A nanobody against phage tail assembly chaperone G

The starting design was a nanobody that lay across a largely helical face of phage tail assembly chaperone G, from Liquorilactobacillus. Residues are numbered sequentially along each chain, rather than by an antibody scheme.

Target: MAYEIELDVGGEKKKFVRNEPPMLREMTKALIVQQQQLKMYSKNDGPNEDDFNKNEKNLANFAVSFWKNQFKADQFITGCDKNNMDILNSAIADSLGGGNEDSPKKSQPKTSTKQ

Starting nanobody: EVQLQASGGGFVQPGGSLRLSCAASGYTTYRGLVGWFRQAPGKEREFVSAIGAGVLGITYYADSVKGRFTISRDNSKNTVYLQMNSLRAEDTATYYCAPILYFHFSYDFHPIEYWGQGTQVTVSS

Here is the predicted structure of the unmutated complex.
């Protein structure tokens, strides 16, 4: 149940940990991410610049809350790379109530790097 | 390996109905956002509908299908459905289902590697 994210902060890789399950605040922020993403994906011409900027801001606000203010939004935006994709997607999914309680276990997608 | 396979397409008259299925393996549809997309010949792939993770399972629809299409999920079968009613000629397309990642670094906003072969829906008199 530990959620570990690694950010480049000031040129150094730093790890931040959440050991607690998500709470109402995390669920609310995850819903905001989901709703905004669905709205921008539903556009016939695809997302515009404002959509991408809002998406980035909402993701950062979620991450800052999820990791209990151990970093700021700008540190997340500038220091987060693609290696955090799995943990960030898991954090959002768990915040939305898609957790592993009594669900089919270990049929979750394997990352190609883990094989 | 993650696979989401769409099926259930066919020929139907205008005003008719079809139900599409999206069976998943290697991916738990209860844990993520699953979307339906469609692509007609010569057009870009477009969003149709999505269902969110967990008990909330919030549903979304493109304006063009709202009120006619209904997305749902059967967790015991790890399958997402798209019930399509009042079909029109403009609904003719290949329909795909795919996971929608909340966070990604991709050139294409849609996770193309999960598209599969899709299922053809043809609405014609």
């Amino acid at each position: 149940m530990a959620y570990e994210i690694e950010l480049d902060v000031g040129g150094e890789k730093k790890k931040f940990v959440r050991n607690e399950p998500p709470m109402l605040r995390e669920m609310t922020k995850a819903l905001i991410v989901q709703q905004q993403q669905l709205k921008m994906y539903s556009k016939n011409d695809g997302p515009n610049e404002d959509d991408f900027n809002k998406n980035e801001k909402n993701l950062a606000n979620f991450a800052v809350s999820f990791w209990k203010n151990q970093f700021k939004a700008d540190q997340f935006i500038t220091g987060c790379d693609k290696n955090n994709m799995d943990i960030l997607n898991s954090a959002i999914a768990d915040s939305l109530g898609g957790g592993n309680e009594d669900s089919p276990k270990k049929s979750q997608p394997k990352t190609s790097t883990k094989q | 390996e993650v696979q989401l396979q769409a099926s259930g397409g066919g020929f139907v008259q205008p005003g008719g109905s079809l139900r599409l299925s999206c069976a998943a393996s290697g991916y738990t549809t209860y844990r993520g956002l699953v979307g339906w997309f469609r692509q007609a010949p010569g057009k870009e792939r477009e969003f149709v509908s999505a269902i969110g993770a967990g008990v909330l399972g919030i549903t979304y629809y493109a304006d063009s299908v709202k009120g006619r299409f209904t997305i749902s999920r059967d967790n015991s079968k790890n399958t997402v459905y798209l019930q399509m009613n009042s079909l029109r000629a403009e609904d003719t397309a290949t329909y795909y289902c795919a996971p929608i990642l909340y966070f990604h670094f991709s050139y294409d906003f849609h996770p193309i590697e999960y598209w599969g072969q899709g299922t053809q829906v043809t609405v014609s008199s």

From CDR3, Tyr102 hydrogen-bonded to the target's Gln34 and lay against its Ile92 and Leu96. The nanobody's Phe103 and Phe105 covered the region around target Cys80 and Met85, while its Ile100 and Phe109 met target Tyr41. In CDR1, Arg31 formed a salt bridge with target Asp94, Tyr30 touched target Gly98, and Tyr27 reached target Pro109. The framework's Phe47 and Tyr60 rested on target Leu38.

All structures and binding changes here were computed from predicted interfaces, and none was measured. Each mutant was built on, and compared with, the best design so far, which we call the template.

1. Predicted affinity for the target after Leu101→Phe improved. Leucine at this CDR3 position only grazed the target's Gln37, Met85 and Asn89, and phenylalanine made little more direct contact. The gains appeared elsewhere, with the nanobody's Arg31 settling against target Ala93 and its Ala53 against target Leu96. The ring may have helped seat the loops. This mutant became the template.

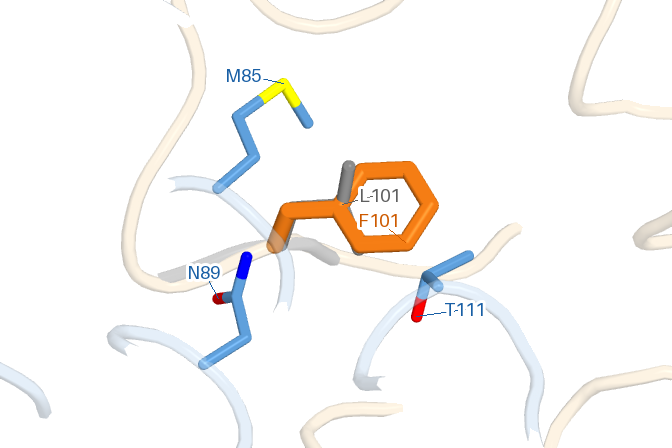
Leu101→Phe near target Met85, Asn89 and Thr111, with the old side chain gray, the new one orange and target residues blue. These views use one predicted model apiece and draw its polar contacts as dashes; the discussion ignores those that don't recur across predictions.

2. Upon Tyr30→Phe, the complex was predicted to form less readily. The CDR1 tyrosine had rested against target Gly98, whereas phenylalanine found no lasting partner. The two differ only by a hydroxyl, so that polar tip may have helped hold the ring beside the target's exposed loop. We kept the template.

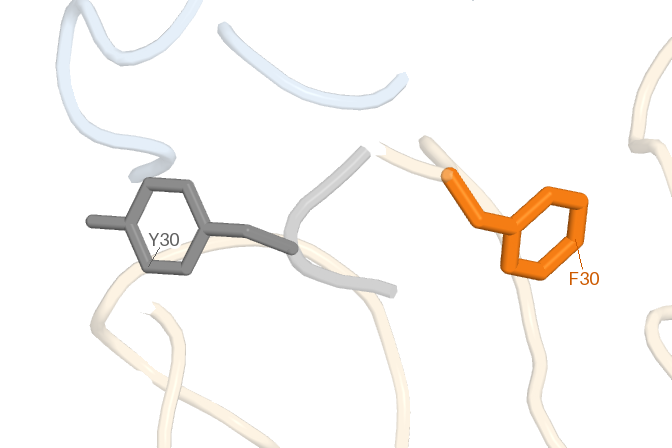
Tyr30→Phe, with the old binder laid onto the new pose and no target residue near enough to draw.

3. The Arg31→Ser, Gly52→Tyr mutant looked, in the model, like a large step backward. Arg31 had bonded to the target's Ser90 and Asp94, and Gly52 in CDR2 had just brushed target Gln34. The mutant could not be placed reliably. Losing the charge or crowding the glycine's space could each have been responsible, and neither substitution was retained.

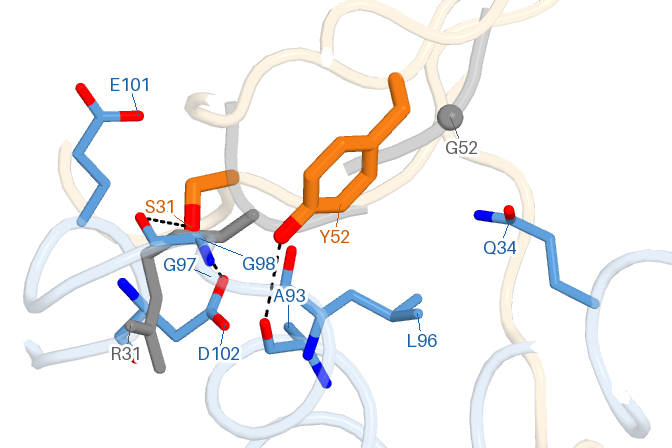
Arg31→Ser and Gly52→Tyr, with target residues including Gln34, Ala93 and Leu96.

4. Predicted binding strength for the Gly54→Tyr variant was lower than for the template. The new CDR2 ring did lie against target Leu96 and Gly97, which glycine had only skimmed. But the nanobody shifted, losing contacts that included its Arg31 hydrogen bond to target Ser90 and its Tyr60 bond to target Gln34. The added bulk apparently cost more than it earned, so glycine stayed.

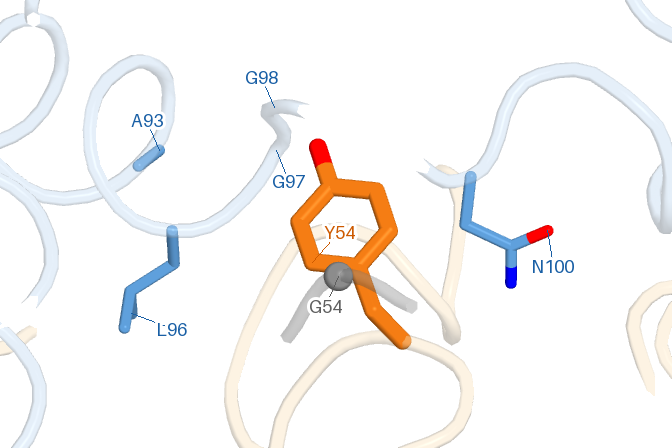
Gly54→Tyr beside target Leu96, Gly97 and Gly98.

5. Introducing Tyr102→Arg lowered predicted binding. Arginine hydrogen-bonded to the target's Gln37 and Asn89, but gave up tyrosine's contacts with target Gln34 and Leu96. Next door, the nanobody's Phe103 lost its backbone bond to target Asn89. A flexible, charged chain probably suited this partly hydrophobic site less well than a ring with a polar tip, and we kept the tyrosine.

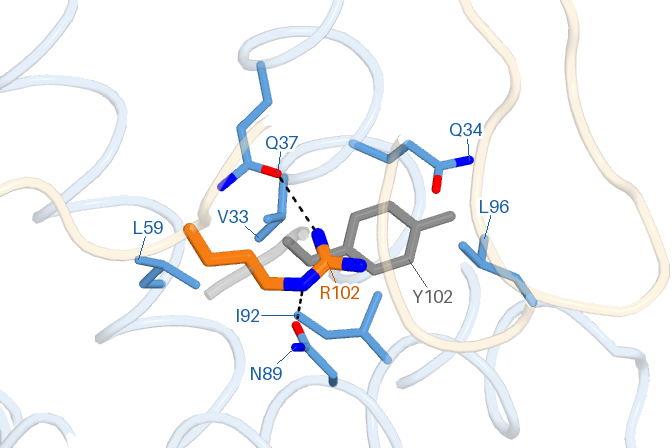
Tyr102→Arg among target Gln34, Gln37, Asn89, Ile92 and Leu96.

6. Leu56→Lys, in CDR2, had a neutral influence on modelled binding. Leucine had touched target Leu31, and lysine made no persistent contact. That hydrophobic touch seemed to contribute little, and the template stood.

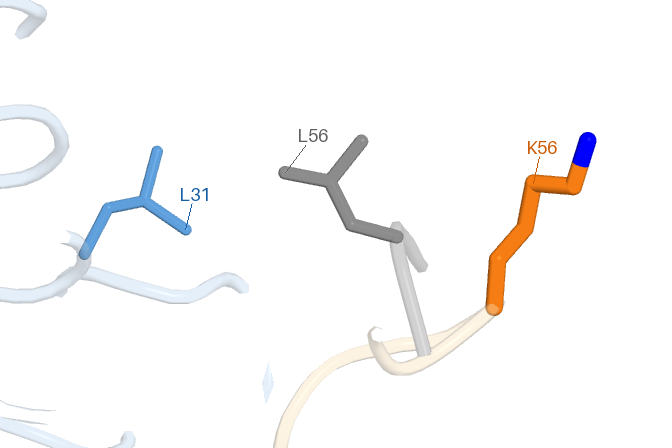
Leu56→Lys near target Leu31.

7. After Gly26→Leu and Tyr30→Trp, computed affinity was reduced. Position 26 in CDR1 engaged the target neither before nor after, and tryptophan failed to keep tyrosine's contact with target Gly98. The pose moved, and the nanobody's Arg31 left target Ser90 and Ala93. This echoed the phenylalanine result at position 30, although Leu26 may have contributed. Both were dropped.

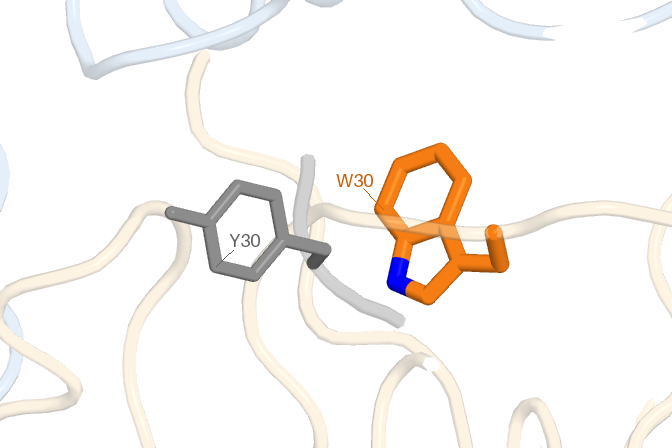
Tyr30→Trp, with the old binder overlaid on the new pose and no target residue within drawing range.

8. Upon Tyr27→Asn, the modelled complex formed far less readily. In this template Tyr27 had no stable target contact, and asparagine had none either, so direct contacts did not explain the result. The nanobody moved, however, and its Tyr30 and Arg31 lost their hold on target Gly98, Ser90 and Ala93. Perhaps the ring supported the shape of CDR1. It stayed in the template.

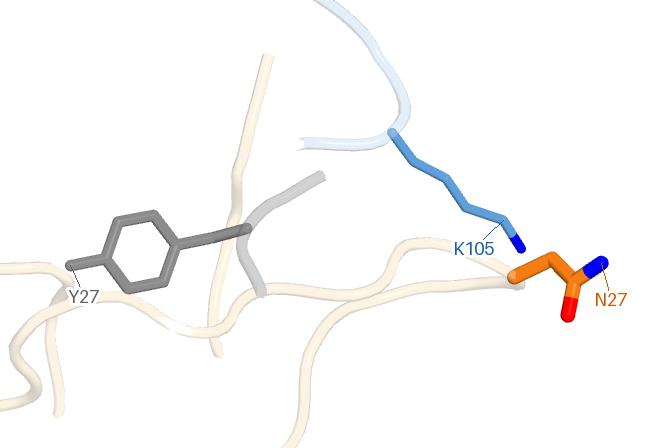
Tyr27→Asn near target Lys105, with the old binder laid onto the new pose.

9. The Gly26→Gln, Thr28→Tyr mutant looked like a step backward in the prediction. Neither original residue held the target. Glutamine added no contact, while Tyr28 reached target Lys106. Again the pose shifted, and the nanobody's Tyr30 and Arg31 lost the same contacts as in the previous mutant. CDR1 seemed easily disturbed, and we left it as it was.

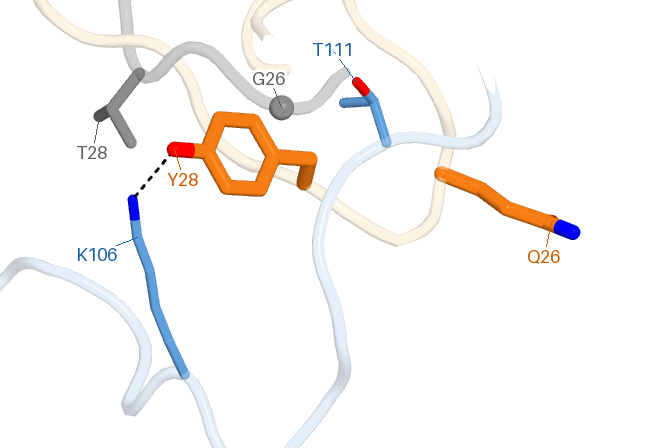
Thr28→Tyr and Gly26→Gln with target Lys106 and Thr111, the old binder overlaid on the new pose.

10. For the Ala53→Met variant, predicted binding strength fell far below the template's. Alanine's methyl group in CDR2 had sat against target Leu96, and with methionine no dependable pose emerged. There was probably no room for a longer side chain, even a hydrophobic one, so alanine remained.

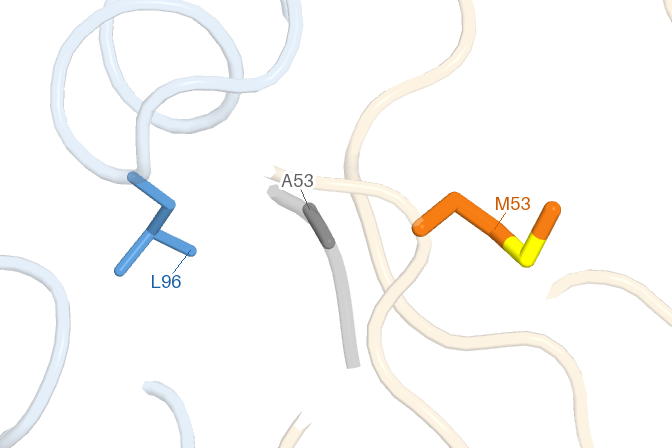
Ala53→Met beside target Leu96, with the variant laid onto the earlier design's pose.

11. Introducing Phe109→Pro left predicted binding essentially intact. This CDR3 phenylalanine had touched the target's Tyr41 and Phe52, and proline kept only Tyr41. Meanwhile the nanobody's Tyr60 traded its hydrogen bond to target Gln34 for contact with target Lys39. An aromatic ring appeared dispensable at position 109, but the template was unchanged.

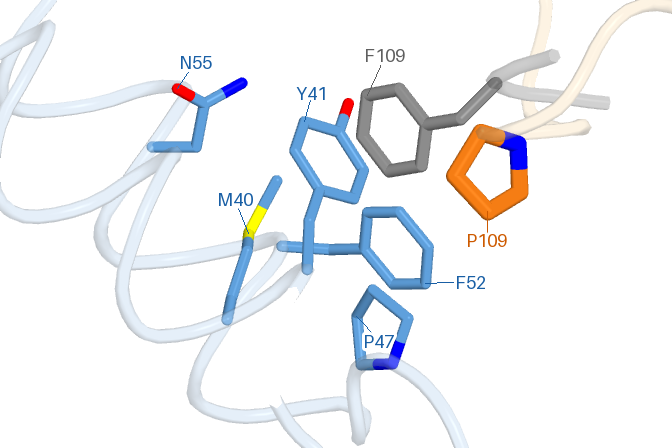
Phe109→Pro with target residues including Tyr41, Pro47 and Phe52.

12. Together, Ala50→Asn and Phe109→Tyr were about neutral for computed binding. Asparagine in CDR2 kept alanine's contact with target Leu38 and added a hydrogen bond to its backbone. Tyrosine held target Tyr41 but not Phe52. The nanobody's Arg31 and Tyr60 lost hydrogen bonds, so gains and losses may have cancelled. We did not adopt the pair.

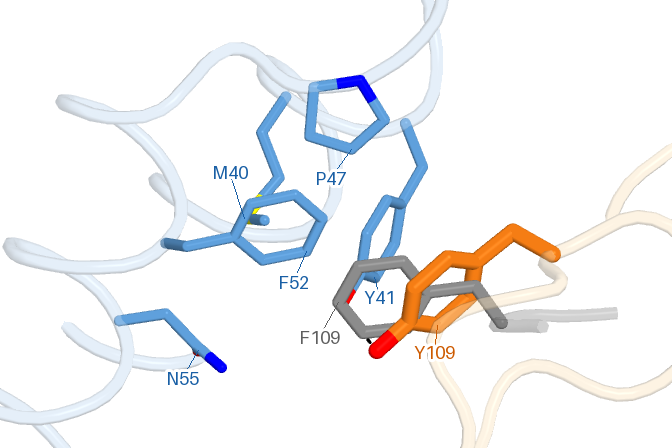
Phe109→Tyr near target Met40, Tyr41 and Phe52.

13. With Leu33→Ile and Leu56→Met, predicted affinity was about unchanged. Isoleucine in CDR1 met target Gln34 and Leu38 just as leucine had, as might be expected of an isomer. Methionine lost the contact with target Leu31, again suggesting that position 56 was tolerant. The template stood.

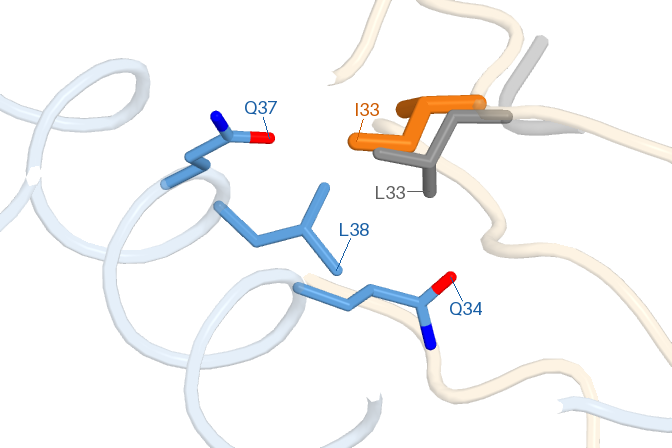
Leu33→Ile beside target Gln34, Gln37 and Leu38.

14. Upon Arg31→Tyr and Ile100→Ala, the complex was expected to form less readily. Tyrosine still touched target Ala93, but lacked arginine's salt bridge to Asp94 and hydrogen bond to Ser90. Alanine no longer reached target Tyr41. Either loss could account for the decline, and both substitutions were discarded.

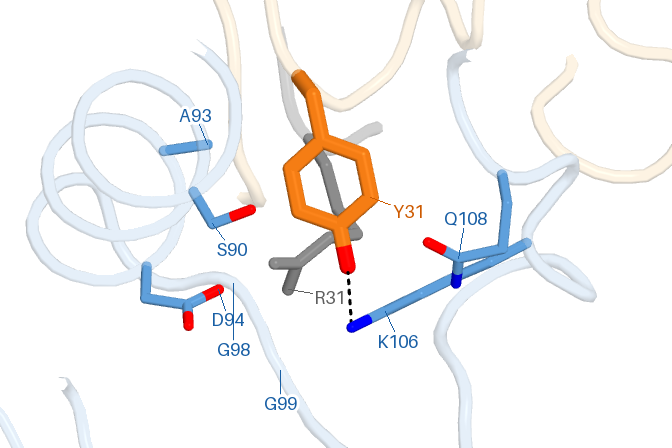
Arg31→Tyr with target residues including Ser90, Ala93 and Asp94.

15. The Phe105→Met, Phe109→Tyr mutant looked like an improvement in the model. Methionine stayed against the target's Asp81 and Lys82 while releasing Cys80, and tyrosine again kept only target Tyr41. The nanobody's His104 gained a hydrogen bond to that same Tyr41. A more flexible side chain at 105 may have let CDR3 settle, but neither substitution was tested alone. The pair entered the template.

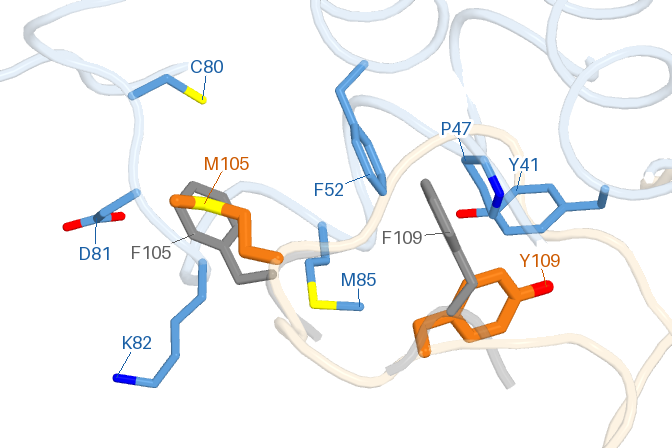
Phe105→Met and Phe109→Tyr, with target residues including Tyr41, Phe52, Asp81 and Lys82.

16. Binding strength for the Ala50→Met, Ile100→Tyr variant was predicted to exceed the template's. Methionine extended alanine's reach from target Leu38 to Tyr41, which the new tyrosine also met, as isoleucine had. The nanobody's Phe47 left target Leu38 but gained a backbone hydrogen bond to Asn44, and its Phe101 closed on target Asn89. Together, the larger side chains plausibly filled the space around target Tyr41 better. Both were carried forward.

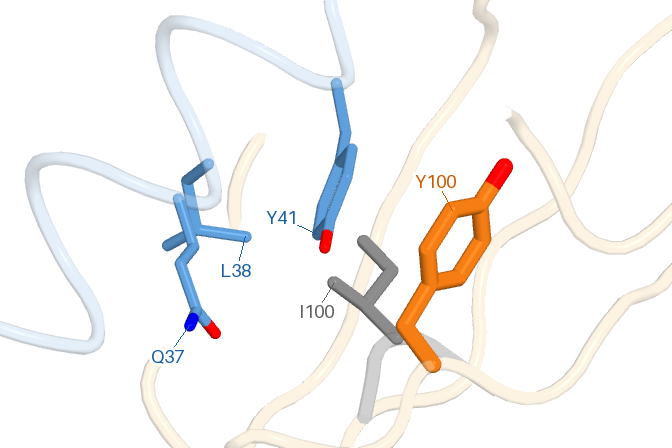
Ile100→Tyr beside target Gln37, Leu38 and Tyr41.

17. Introducing Val55→Leu and Tyr100→Leu lowered modelled binding. In CDR2, Val55 had formed a main-chain hydrogen bond with target Gly97, which leucine merely grazed. Leu100 still touched target Tyr41, but the neighboring Phe101 lost target Asn89. Either the missing bond or the missing ring could have mattered, and we kept the template.

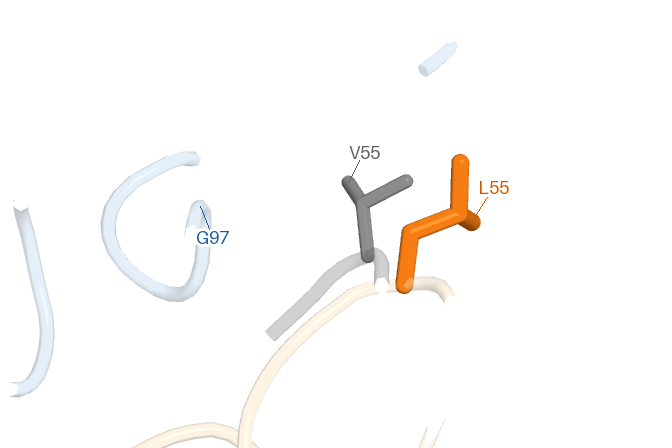
Val55→Leu near target Gly97.

18. Arg31→Tyr combined with Met50→Ala disfavored binding in the prediction. Tyrosine kept target Ala93 but lost the bonds to Asp94 and the Gly98 backbone. Alanine gave up target Tyr41 and scarcely reached Leu38, and the pose shifted. Every mutant lacking Arg31 had now fared worse, though each carried a second substitution. The template stood.

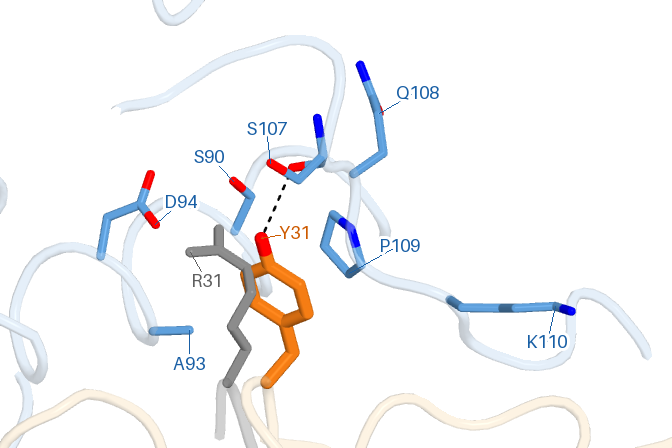
Arg31→Tyr with target residues including Ser90, Ala93, Asp94 and Gln108.

19. After Phe101→Gly and Tyr102→Trp, predicted affinity was greatly reduced. Glycine lost phenylalanine's close fit against target Met85 and Asn89. Tryptophan kept most of tyrosine's contacts, but not the hydrogen bond to target Gln34, and the nanobody's Phe103 lost its backbone bond to target Asn89. Added flexibility beside added bulk may have unsettled the center of CDR3. Neither was kept.

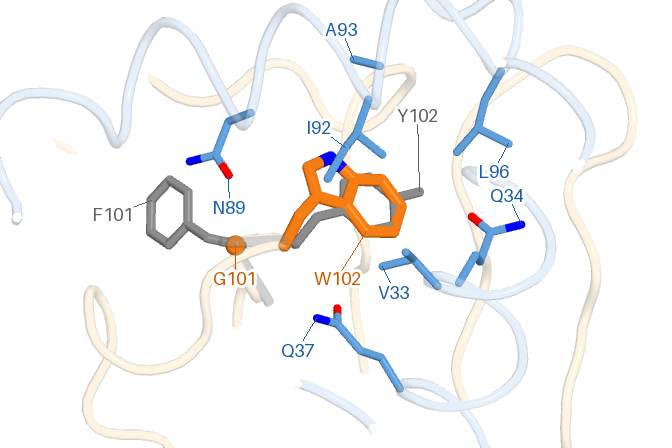
Tyr102→Trp and Phe101→Gly among target Gln34, Gln37, Asn89, Ile92 and Leu96.

The best design overall was mutant 16, carrying Ala50→Met, Ile100→Tyr, Leu101→Phe, Phe105→Met and Phe109→Tyr. It was predicted to bind far better than the starting nanobody, and its interface was modelled with confidence.

Final nanobody: EVQLQASGGGFVQPGGSLRLSCAASGYTTYRGLVGWFRQAPGKEREFVSMIGAGVLGITYYADSVKGRFTISRDNSKNTVYLQMNSLRAEDTATYYCAPYFYFHMSYDYHPIEYWGQGTQVTVSS

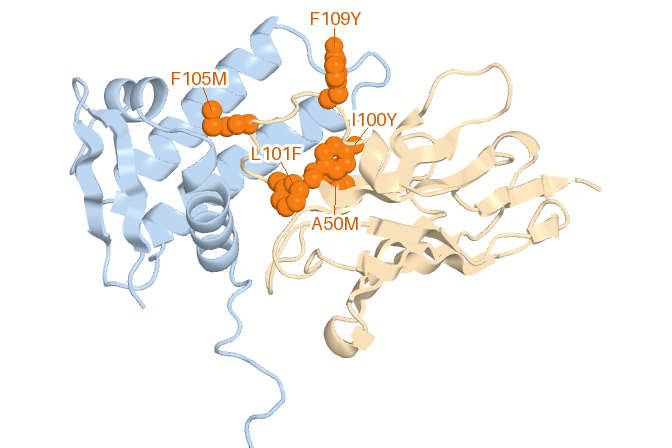
The whole final complex, with the target pale blue, the binder pale orange and side chains that differ from the start as orange spheres.

So what did this target want? The predictions favored an aromatic CDR3 core: Phe101 against target Met85 and Asn89, Tyr102 bonding to target Gln34 while covering Ile92 and Leu96, and Phe103, never varied, against target Cys80, Met85 and Leu88. Backbone hydrogen bonds tied this stretch to target Gln37 and Asn89. With support only from paired substitutions, they also favored bulky Met50 and Tyr100 around target Tyr41, flexible Met105 beside target Lys82, positively charged Arg31 opposite target Asp94, and Val55 at target Gly97.

The nanobody's positions 56 and 109 tolerated change. The predictions argued against enlarging its Ala53 or Gly54 near target Leu96, replacing its Tyr27, Tyr30 or Tyr102, and gaining a new contact at the price of displacing CDR1.